Interviewer: What is the target, and where does the binder sit?

Designer: It is a DUF5405 domain-containing protein. An antibody Fv is modelled across its strands, neighboring loops and a helix. Structures and outcomes alike are computed, with each verdict coming from a predicted interface rather than an assay.

Interviewer: The target sequence is: MSIHIEINNQYVITSDRYQFILQEKKTATSGKNEGKEWLDVVGYYPTIPKLISGLVLHDLLTSDLTGFAALEARIERMGKQCLDAFK

The starting antibody is: VH: EVKLVESGGGLVKPGGSLKLSCAASGFIILKSKMSWIRQTPEKRLEWVATIMVVVDQIYYPDSVKGRFTISKDNARNTLYLQMSSLRSGDTALYYCTRHSSGDEYDVVWGQGTTVTVSS VL: DVLMTQTPLSLPVSLGDQASISCRSSQSLVDINGNTYLEWYLQKPGQSPKLLIYKVDFQASGVPDRFSGSGSGTDFTLKISRVEAEDLGVYYCFQHYGTTQTFGSGTKLEIK

In silico complex, binder last:
């Protein structure tokens, strides 16, 4: 099985023959490589539900959120973005 | 300025334990994929451990699995490598590395800390 | 386990020569999206390794244009178009596909 699903232009879900791969899209913003893209591997997961849980955790841990309202809004937005990506 | 400084190396007898530290400055280790890589006296580079941004994703080669533990201390912005059941083959210069998390793809290396396992 | 075989192990050159270093992996380093997880590093005497090339042929920041990478699948090459004294040291290829990471054995670039 092979998949390629983008979520909100930030994350990419792919697979190899063993597992699902969550990657974060990065773009060089300076230097001679400005505009070049790469994918940083966030993690490897045996199932899509585990991958989505990891995505939410990664997004929260790497953001500069403060307060429960901002956290709640970000979780809600990520859930909608994931739903939209699987349509 | 992004900088990694390793410490905690030394001389240890076989079977002993040692904990290495890697102090990070110029970035937040919580948000970064980090690894330990060692260089043997023969100048071979060997991967030892990786901790992903999601801390429950930790990987080791078979050669150290069960003996070494990588961890982060976010409050101190410090990466650790706890080593146990050390063998002569673990003698090396241990580097801490940060994988891509800036404006461009890069891999940042510290200067390393030496571990010598000798009777 | 992915094995990385580097040749030659020692490469004596004169300054201004072209140098070519080969690296072969025991498995393909290409994922289903065409991304290839191969890097090249240079370790100068007394220094930590420094990234030269990532994704087979993307030059890292600050790396001179005389360094170029090429290859696909399992066979990769690093070329130096005109060797300068500052290029001397040990070159390593490196794979990081999947959950494992493997360095080649190294190629020492030295003066004839």
């Amino acid at each position: 099985m092979s998949i390629h699903i983008e979520i909100n232009n930030q994350y990419v879900i792919t697979s190899d023959r063993y597992q699902f791969i969550l990657q974060e899209k990065k773009t060089a913003t300076s230097g001679k490589n400005e505009g070049k893209e790469w994918l940083d591997v966030v993690g490897y997961y045996p199932t899509i539900p585990k991958l989505i849980s990891g995505l939410v955790l990664h997004d929260l841990l790497t953001s500069d959120l403060t307060g429960f309202a901002a956290l709640e809004a970000r979780i809600e937005r990520m859930g909608k973005q994931c739903l939209d990506a699987f349509k | 300025e992004v900088k990694l400084v390793e410490s905690g190396g030394g001389l240890v007898k076989p079977g002993g334990s040692l904990k290495l530290s890697c102090a990070a400055s110029g970035f937040i280790i919580l948000k970064s994929k980090m690894s330990w890589i060692r260089q043997t006296p023969e100048k071979r580079l060997e991967w030892v451990a990786t901790i992903m941004v999601v801390v429950d994703q930790i990987y080791y080669p078979d050669s150290v699995k069960g003996r070494f533990t990588i961890s982060k201390d976010n409050a101190r912005n410090t990466l650790y490598l706890q080593m146990s059941s050390l063998r002569s083959g673990d003698t090396a210069l241990y580097y801490c590395t940060r994988h891509s998390s800036g404006d461009e793809y890069d891999v940042v290396w510290g200067q390393g800390t030496t571990v010598t396992v000798s009777s | 386990d992915v094995l990385m075989t580097q040749t030659p192990l020692s490469l004596p050159v004169s300054l201004g020569d072209q140098a070519s270093i080969s690296c072969r992996s025991s498995q393909s380093l290409v994922d289903i999206n065409g991304n290839t997880y191969l890097e090249w590093y240079l370790q100068k005497p007394g220094q930590s390794p420094k990234l030269l090339i990532y994704k087979v042929d993307f030059q890292a920041s600050g790396v001179p244009d005389r360094f170029s990478g090429s290859g696909s699948g399992t066979d990769f090459t690093l070329k130096i178009s005109r060797v300068e004294a500052e290029d001397l040291g040990v070159y390593y290829c490196f794979q990081h596909y999947g959950t494992t990471q493997t360095f080649g054995s190294g190629t020492k670039l030295e003066i004839k």

How do we tell their residues apart?

Designer: H: and L: mark the antibody's heavy and light chains, each numbered sequentially, and target residues have no prefix. Each candidate is compared with the parent sequence, the best design so far.

Interviewer: What does H:S100W do in CDR-H3?

Designer: It is predicted to be harmful. Serine hydrogen-bonds to W38 and D40, whereas tryptophan finds no stable partner, perhaps because it is too bulky. H:S101 takes over those bonds, but L:K55 loses its bond to the E37 backbone. Serine stays.

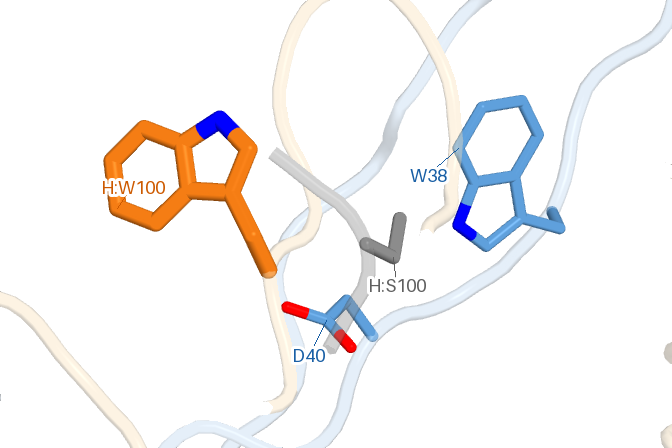
H:S100W beside W38 and D40, with the old side chain gray, the new one orange and target residues blue. Each close-up shows one of several predicted models, with close polar atoms joined by dashes; the text goes by what most predictions agree on, which may be fewer bonds.

Interviewer: What about H:K31R, H:S100N, L:I32E and L:S61R together?

Designer: The set is computed to be neutral and is not kept. In CDR-H1, arginine preserves the salt bridge to D64 and trades packing against T62 for hydrogen bonds to the L61 and S63 backbone. Asparagine gives up serine's bonds, glutamate still rests on S2, and L:R61 only grazes S30.

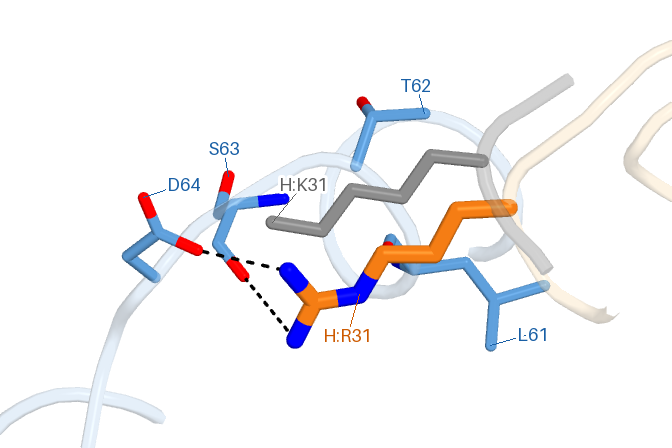
H:K31R with L61, T62, S63 and D64.

Interviewer: And H:K31L alone?

Designer: That is predicted to be very harmful. Lysine lies against T62 and pairs with D64, but with leucine the antibody cannot be placed reliably. Losing the positive charge is a plausible cause, and lysine stays.

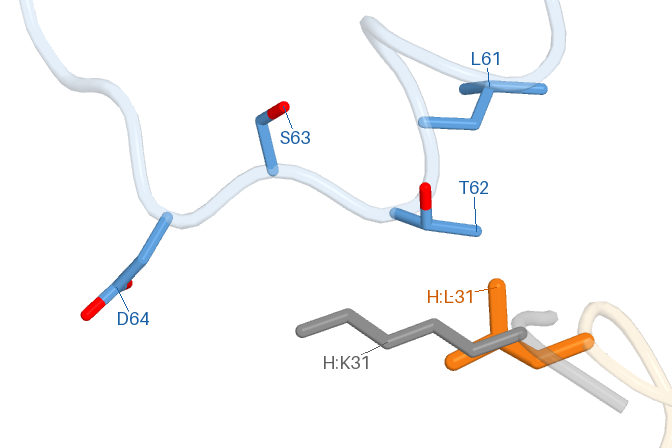
H:K31L near T62 and D64.

Interviewer: How does H:K31R fare by itself?

Designer: It is predicted to be harmless, with no gain to carry forward. Arginine loses the T62 packing but keeps the D64 salt bridge. Set beside leucine, this suggests that charge matters more here than exact shape.

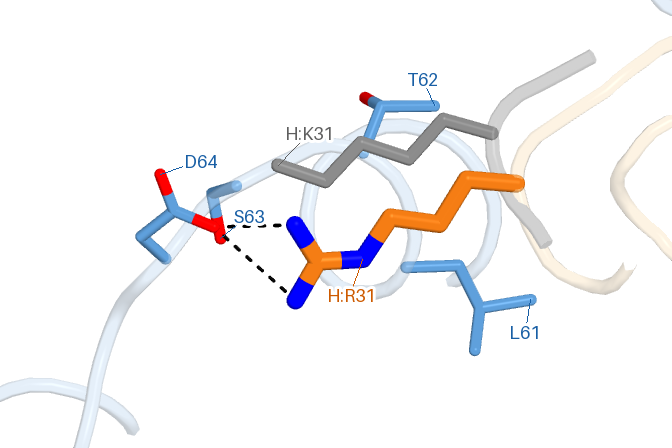
H:K31R alongside the stretch from L61 to D64.

Interviewer: Take H:V53T, H:G102I, L:N33Q and L:T99K. What happens?

Designer: This candidate is computed to be neutral, so the parent sequence stands. Threonine packs against L61 where valine meets H58, and isoleucine merely brushes T29. Glutamine, an amide like asparagine, preserves the bond and packing with H4. Lysine stays against Y44 and adds a hydrogen bond to Q19, without net benefit for the set.

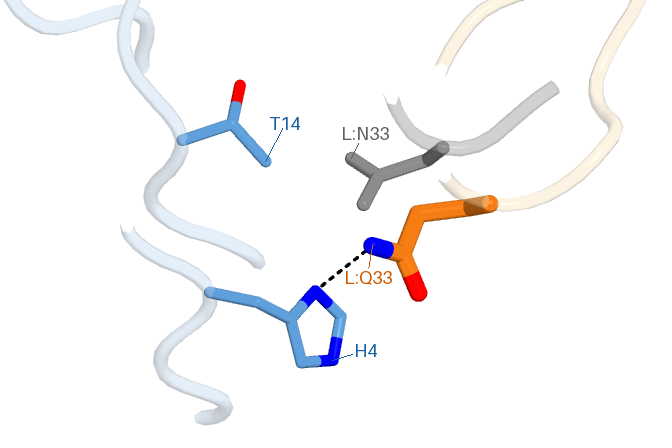
L:N33Q with H4 and T14.

Interviewer: What of H:K31H, H:S100G, L:Y54K and L:S61A?

Designer: Together they are computed to be strongly unfavorable and are discarded. No dependable arrangement of the complex emerges. Mostly uncharged histidine would be a poor partner for D64, and glycine lacks the hydroxyl for W38 and D40. The replaced light-chain residues only skim the target's N33, but no single change can be blamed.

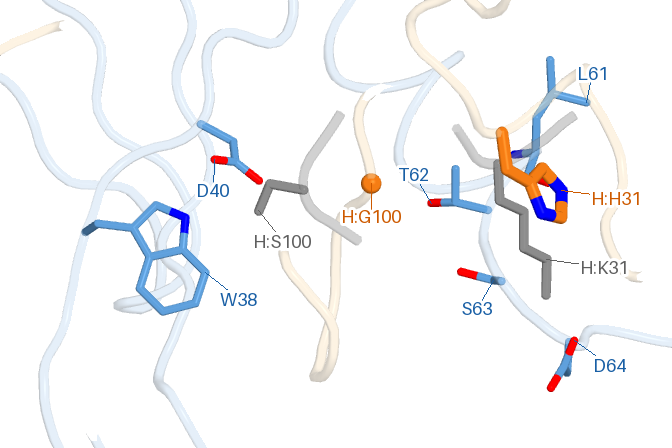
H:K31H and H:S100G with W38, D40, T62 and D64.

Interviewer: What comes of H:D103N, L:I32G, L:N35S and L:T99K?

Designer: The combination is predicted to be helpful and becomes the parent sequence. In CDR-L1, serine settles against L39, which asparagine hardly reaches. The other changed positions loosen their contacts: H:N103 with T29, L:G32 with S2, and L:K99 with Y44. Meanwhile H:E104 gains a hydrogen bond to T29, L:D31 gains one to Q23, and L:N33 meets T14. Smaller side chains may let CDR-L1 sit better, though no change is isolated.

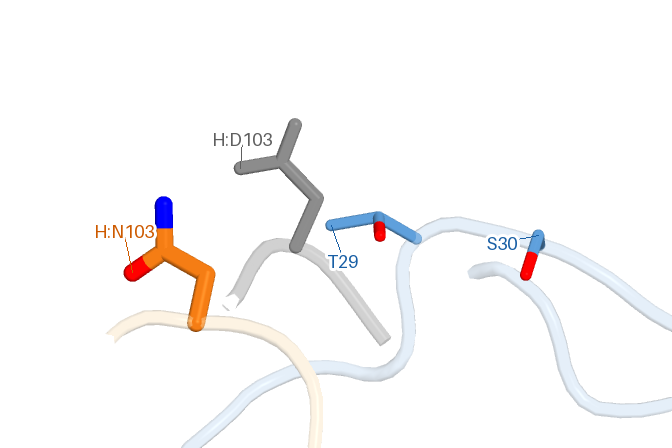
H:D103N beside T29 and S30.

Interviewer: From there, what about H:S100K, H:Y105L, L:S35N and L:K99N?

Designer: That set is computed to be unfavorable and is dropped. Leucine loses tyrosine's packing against W38, although H:K100 now leans on that ring. L:N35 adds a bond to the L39 backbone, L:N99 remains marginal, and H:E104 loses a bond to T29. The missing aromatic contact may contribute.

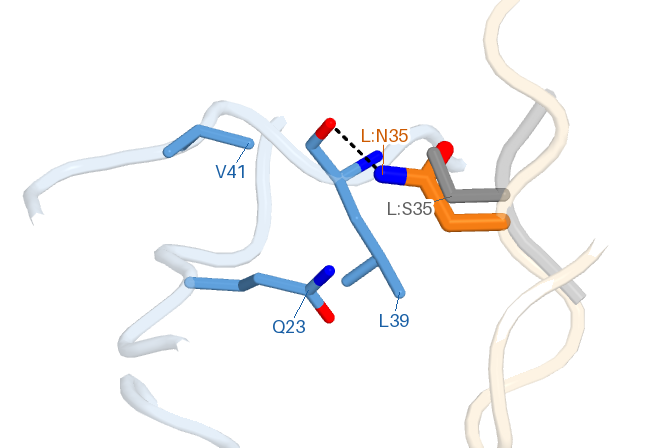
L:S35N with Q23, L39 and V41.

Interviewer: And H:M52L and H:V54I in CDR-H2, with L:Q59L and L:K99T?

Designer: They are predicted to be harmful as a group, so none is kept. H:L52 still meets Y44, as does L:T99, but isoleucine misses valine's contact with L57 on the helix. L:L59 cannot make glutamine's side-chain bond to the K32 backbone. Packing by L:S35 on L39 and L:Y54 on W38 also disappears, so the cost may be spread around.

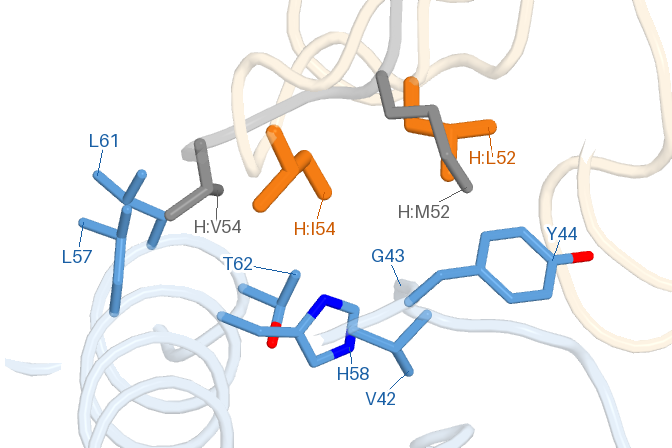
H:V54I and H:M52L with Y44, L57, H58 and L61.

Interviewer: What does L:F58T do in CDR-L2?

Designer: It is predicted to be harmless, though it is not adopted. Phenylalanine covers A28, N33, K36 and W38, while threonine holds only K36, adding a hydrogen bond. That bond and new heavy-chain packing may offset the lost ring.

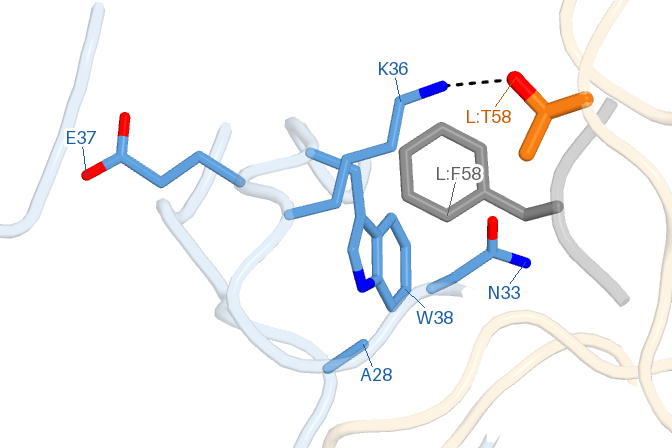
L:F58T among A28, N33, K36 and W38.

Interviewer: And nearby L:S61L?

Designer: This change is computed to be neutral, and serine stays. Either side chain only brushes the loop around S30, which suggests a tolerant position at the rim.

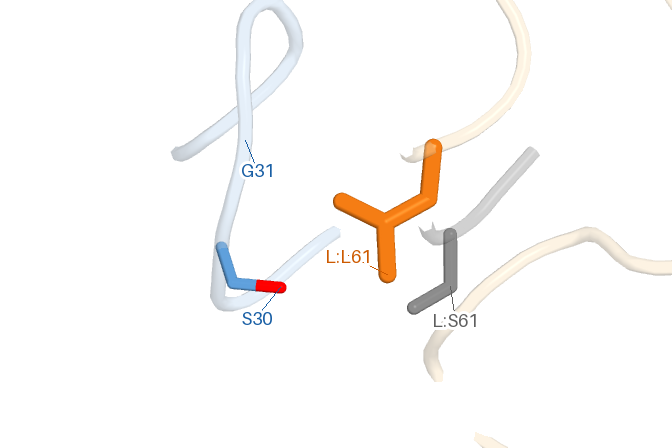
L:S61L near S30 and G31.

Interviewer: What happens with L:S35P?

Designer: Proline is computed to be unfavorable and is not kept. It still rests against L39, but L:D31 loses its bond to Q23, and L:N33 loses its H4 bond and T14 packing. Proline's constrained backbone probably shifts its neighbors in the loop.

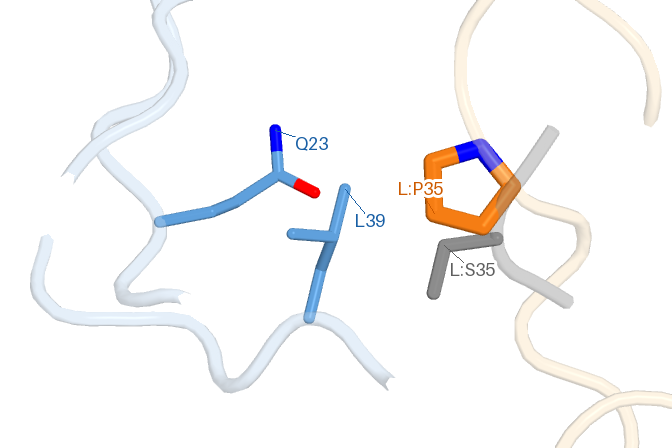
L:S35P with Q23 and L39.

Interviewer: How about H:V55L, H:N103D, H:E104D and L:Y97I?

Designer: The set is predicted to be harmless, leaving the parent sequence unchanged. Leucine finds no lasting contact where valine has little, and isoleucine forfeits tyrosine's hydrogen bond to D16. H:D103 bonds to W38 through its backbone, while H:D104 packs against T29 and keeps bonding to it. Gains and losses may cancel.

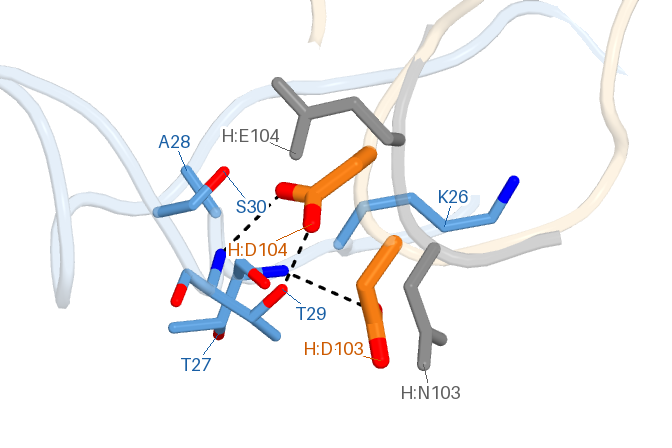
H:E104D and H:N103D along K26 to S30.

Interviewer: And H:E104D by itself?

Designer: It is computed to be favorable and is carried forward. Aspartate keeps glutamate's charge and its bonds to the T29 side chain and backbone, giving up the S30 bond while gaining packing against T29. Neighboring H:N103 now packs against T27 and T29. The shorter side chain seems to draw CDR-H3 closer, a benefit that the accompanying changes may mask in the previous candidate.

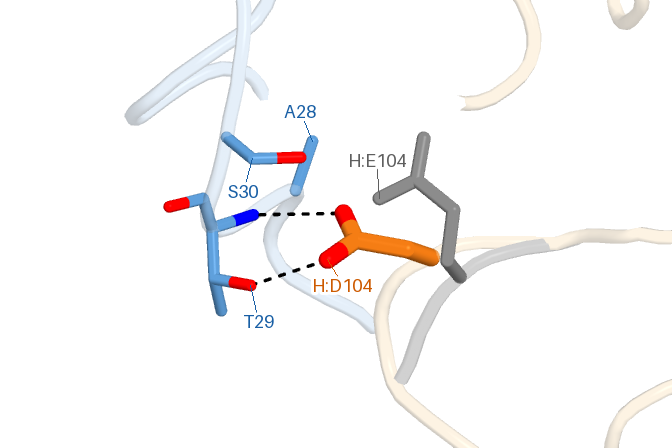
H:E104D beside A28, T29 and S30.

Interviewer: What do H:G102L, L:S35V, L:Y97K and L:G98Y do?

Designer: They are predicted to be very harmful together and are rejected. H:G102's backbone bond to K26 and L:G98's to Y44 both vanish, as does L:Y97's bond to D16, while valine keeps the L39 contact. Bulky replacements may disturb backbone shapes that glycine permits, though H:G102I is tolerated in an earlier combination.

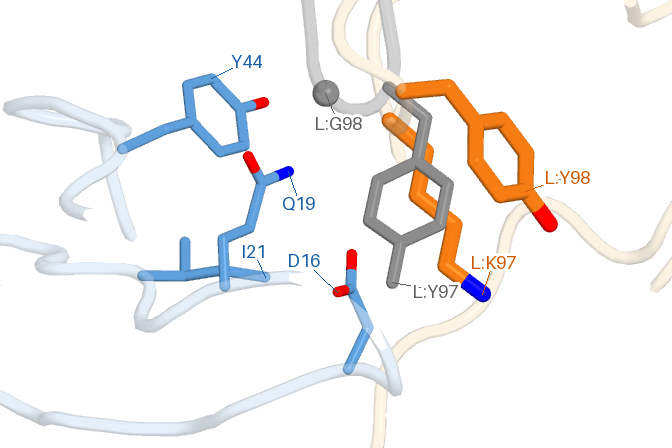
L:Y97K and L:G98Y with D16, Q19, I21 and Y44.

Interviewer: Which design is best overall?

Designer: The one carrying H:D103N, H:E104D, L:I32G, L:N35S and L:T99K. It is predicted to be far better than the start, with moderate confidence in its interface.

Its sequence is: VH: EVKLVESGGGLVKPGGSLKLSCAASGFIILKSKMSWIRQTPEKRLEWVATIMVVVDQIYYPDSVKGRFTISKDNARNTLYLQMSSLRSGDTALYYCTRHSSGNDYDVVWGQGTTVTVSS VL: DVLMTQTPLSLPVSLGDQASISCRSSQSLVDGNGSTYLEWYLQKPGQSPKLLIYKVDFQASGVPDRFSGSGSGTDFTLKISRVEAEDLGVYYCFQHYGKTQTFGSGTKLEIK

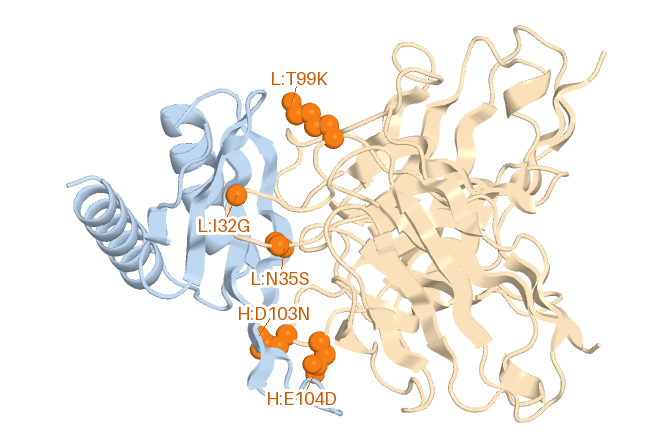
The whole final complex, with the target pale blue, the binder pale orange and side chains that differ from the start as orange spheres.

Interviewer: So what does this target want from a binder?

Designer: The predictions favor a CDR-H3 that lies close along K26 to T29, with backbone bonds from H:S101 and H:G102 and short polar side chains at H:N103 and H:D104. That aspartate is the only gain isolated as a single change. They also favor a CDR-L1 with small L:S35 against L39 and polar L:D31 and L:N33 reaching Q23, the latter also H4.

In the modelled interface, aromatic H:Y105, L:Y54 and L:F58 surround W38, although the last tolerates threonine. Aliphatic H:L30, H:V53 and H:V54 cover the helix, H:Y59 and the L:G98 backbone hold Y44, and L:Y97 bonds to D16. A positive charge at H:K31 looks worth keeping, even though its D64 salt bridge is not evident in the final complex.

The predictions argue against leucine at H:K31, tryptophan at H:S100 and proline at L:S35. Less certainly, since the evidence comes from combined changes, they also discourage removing the H:Y105 ring or adding bulk at L:G98.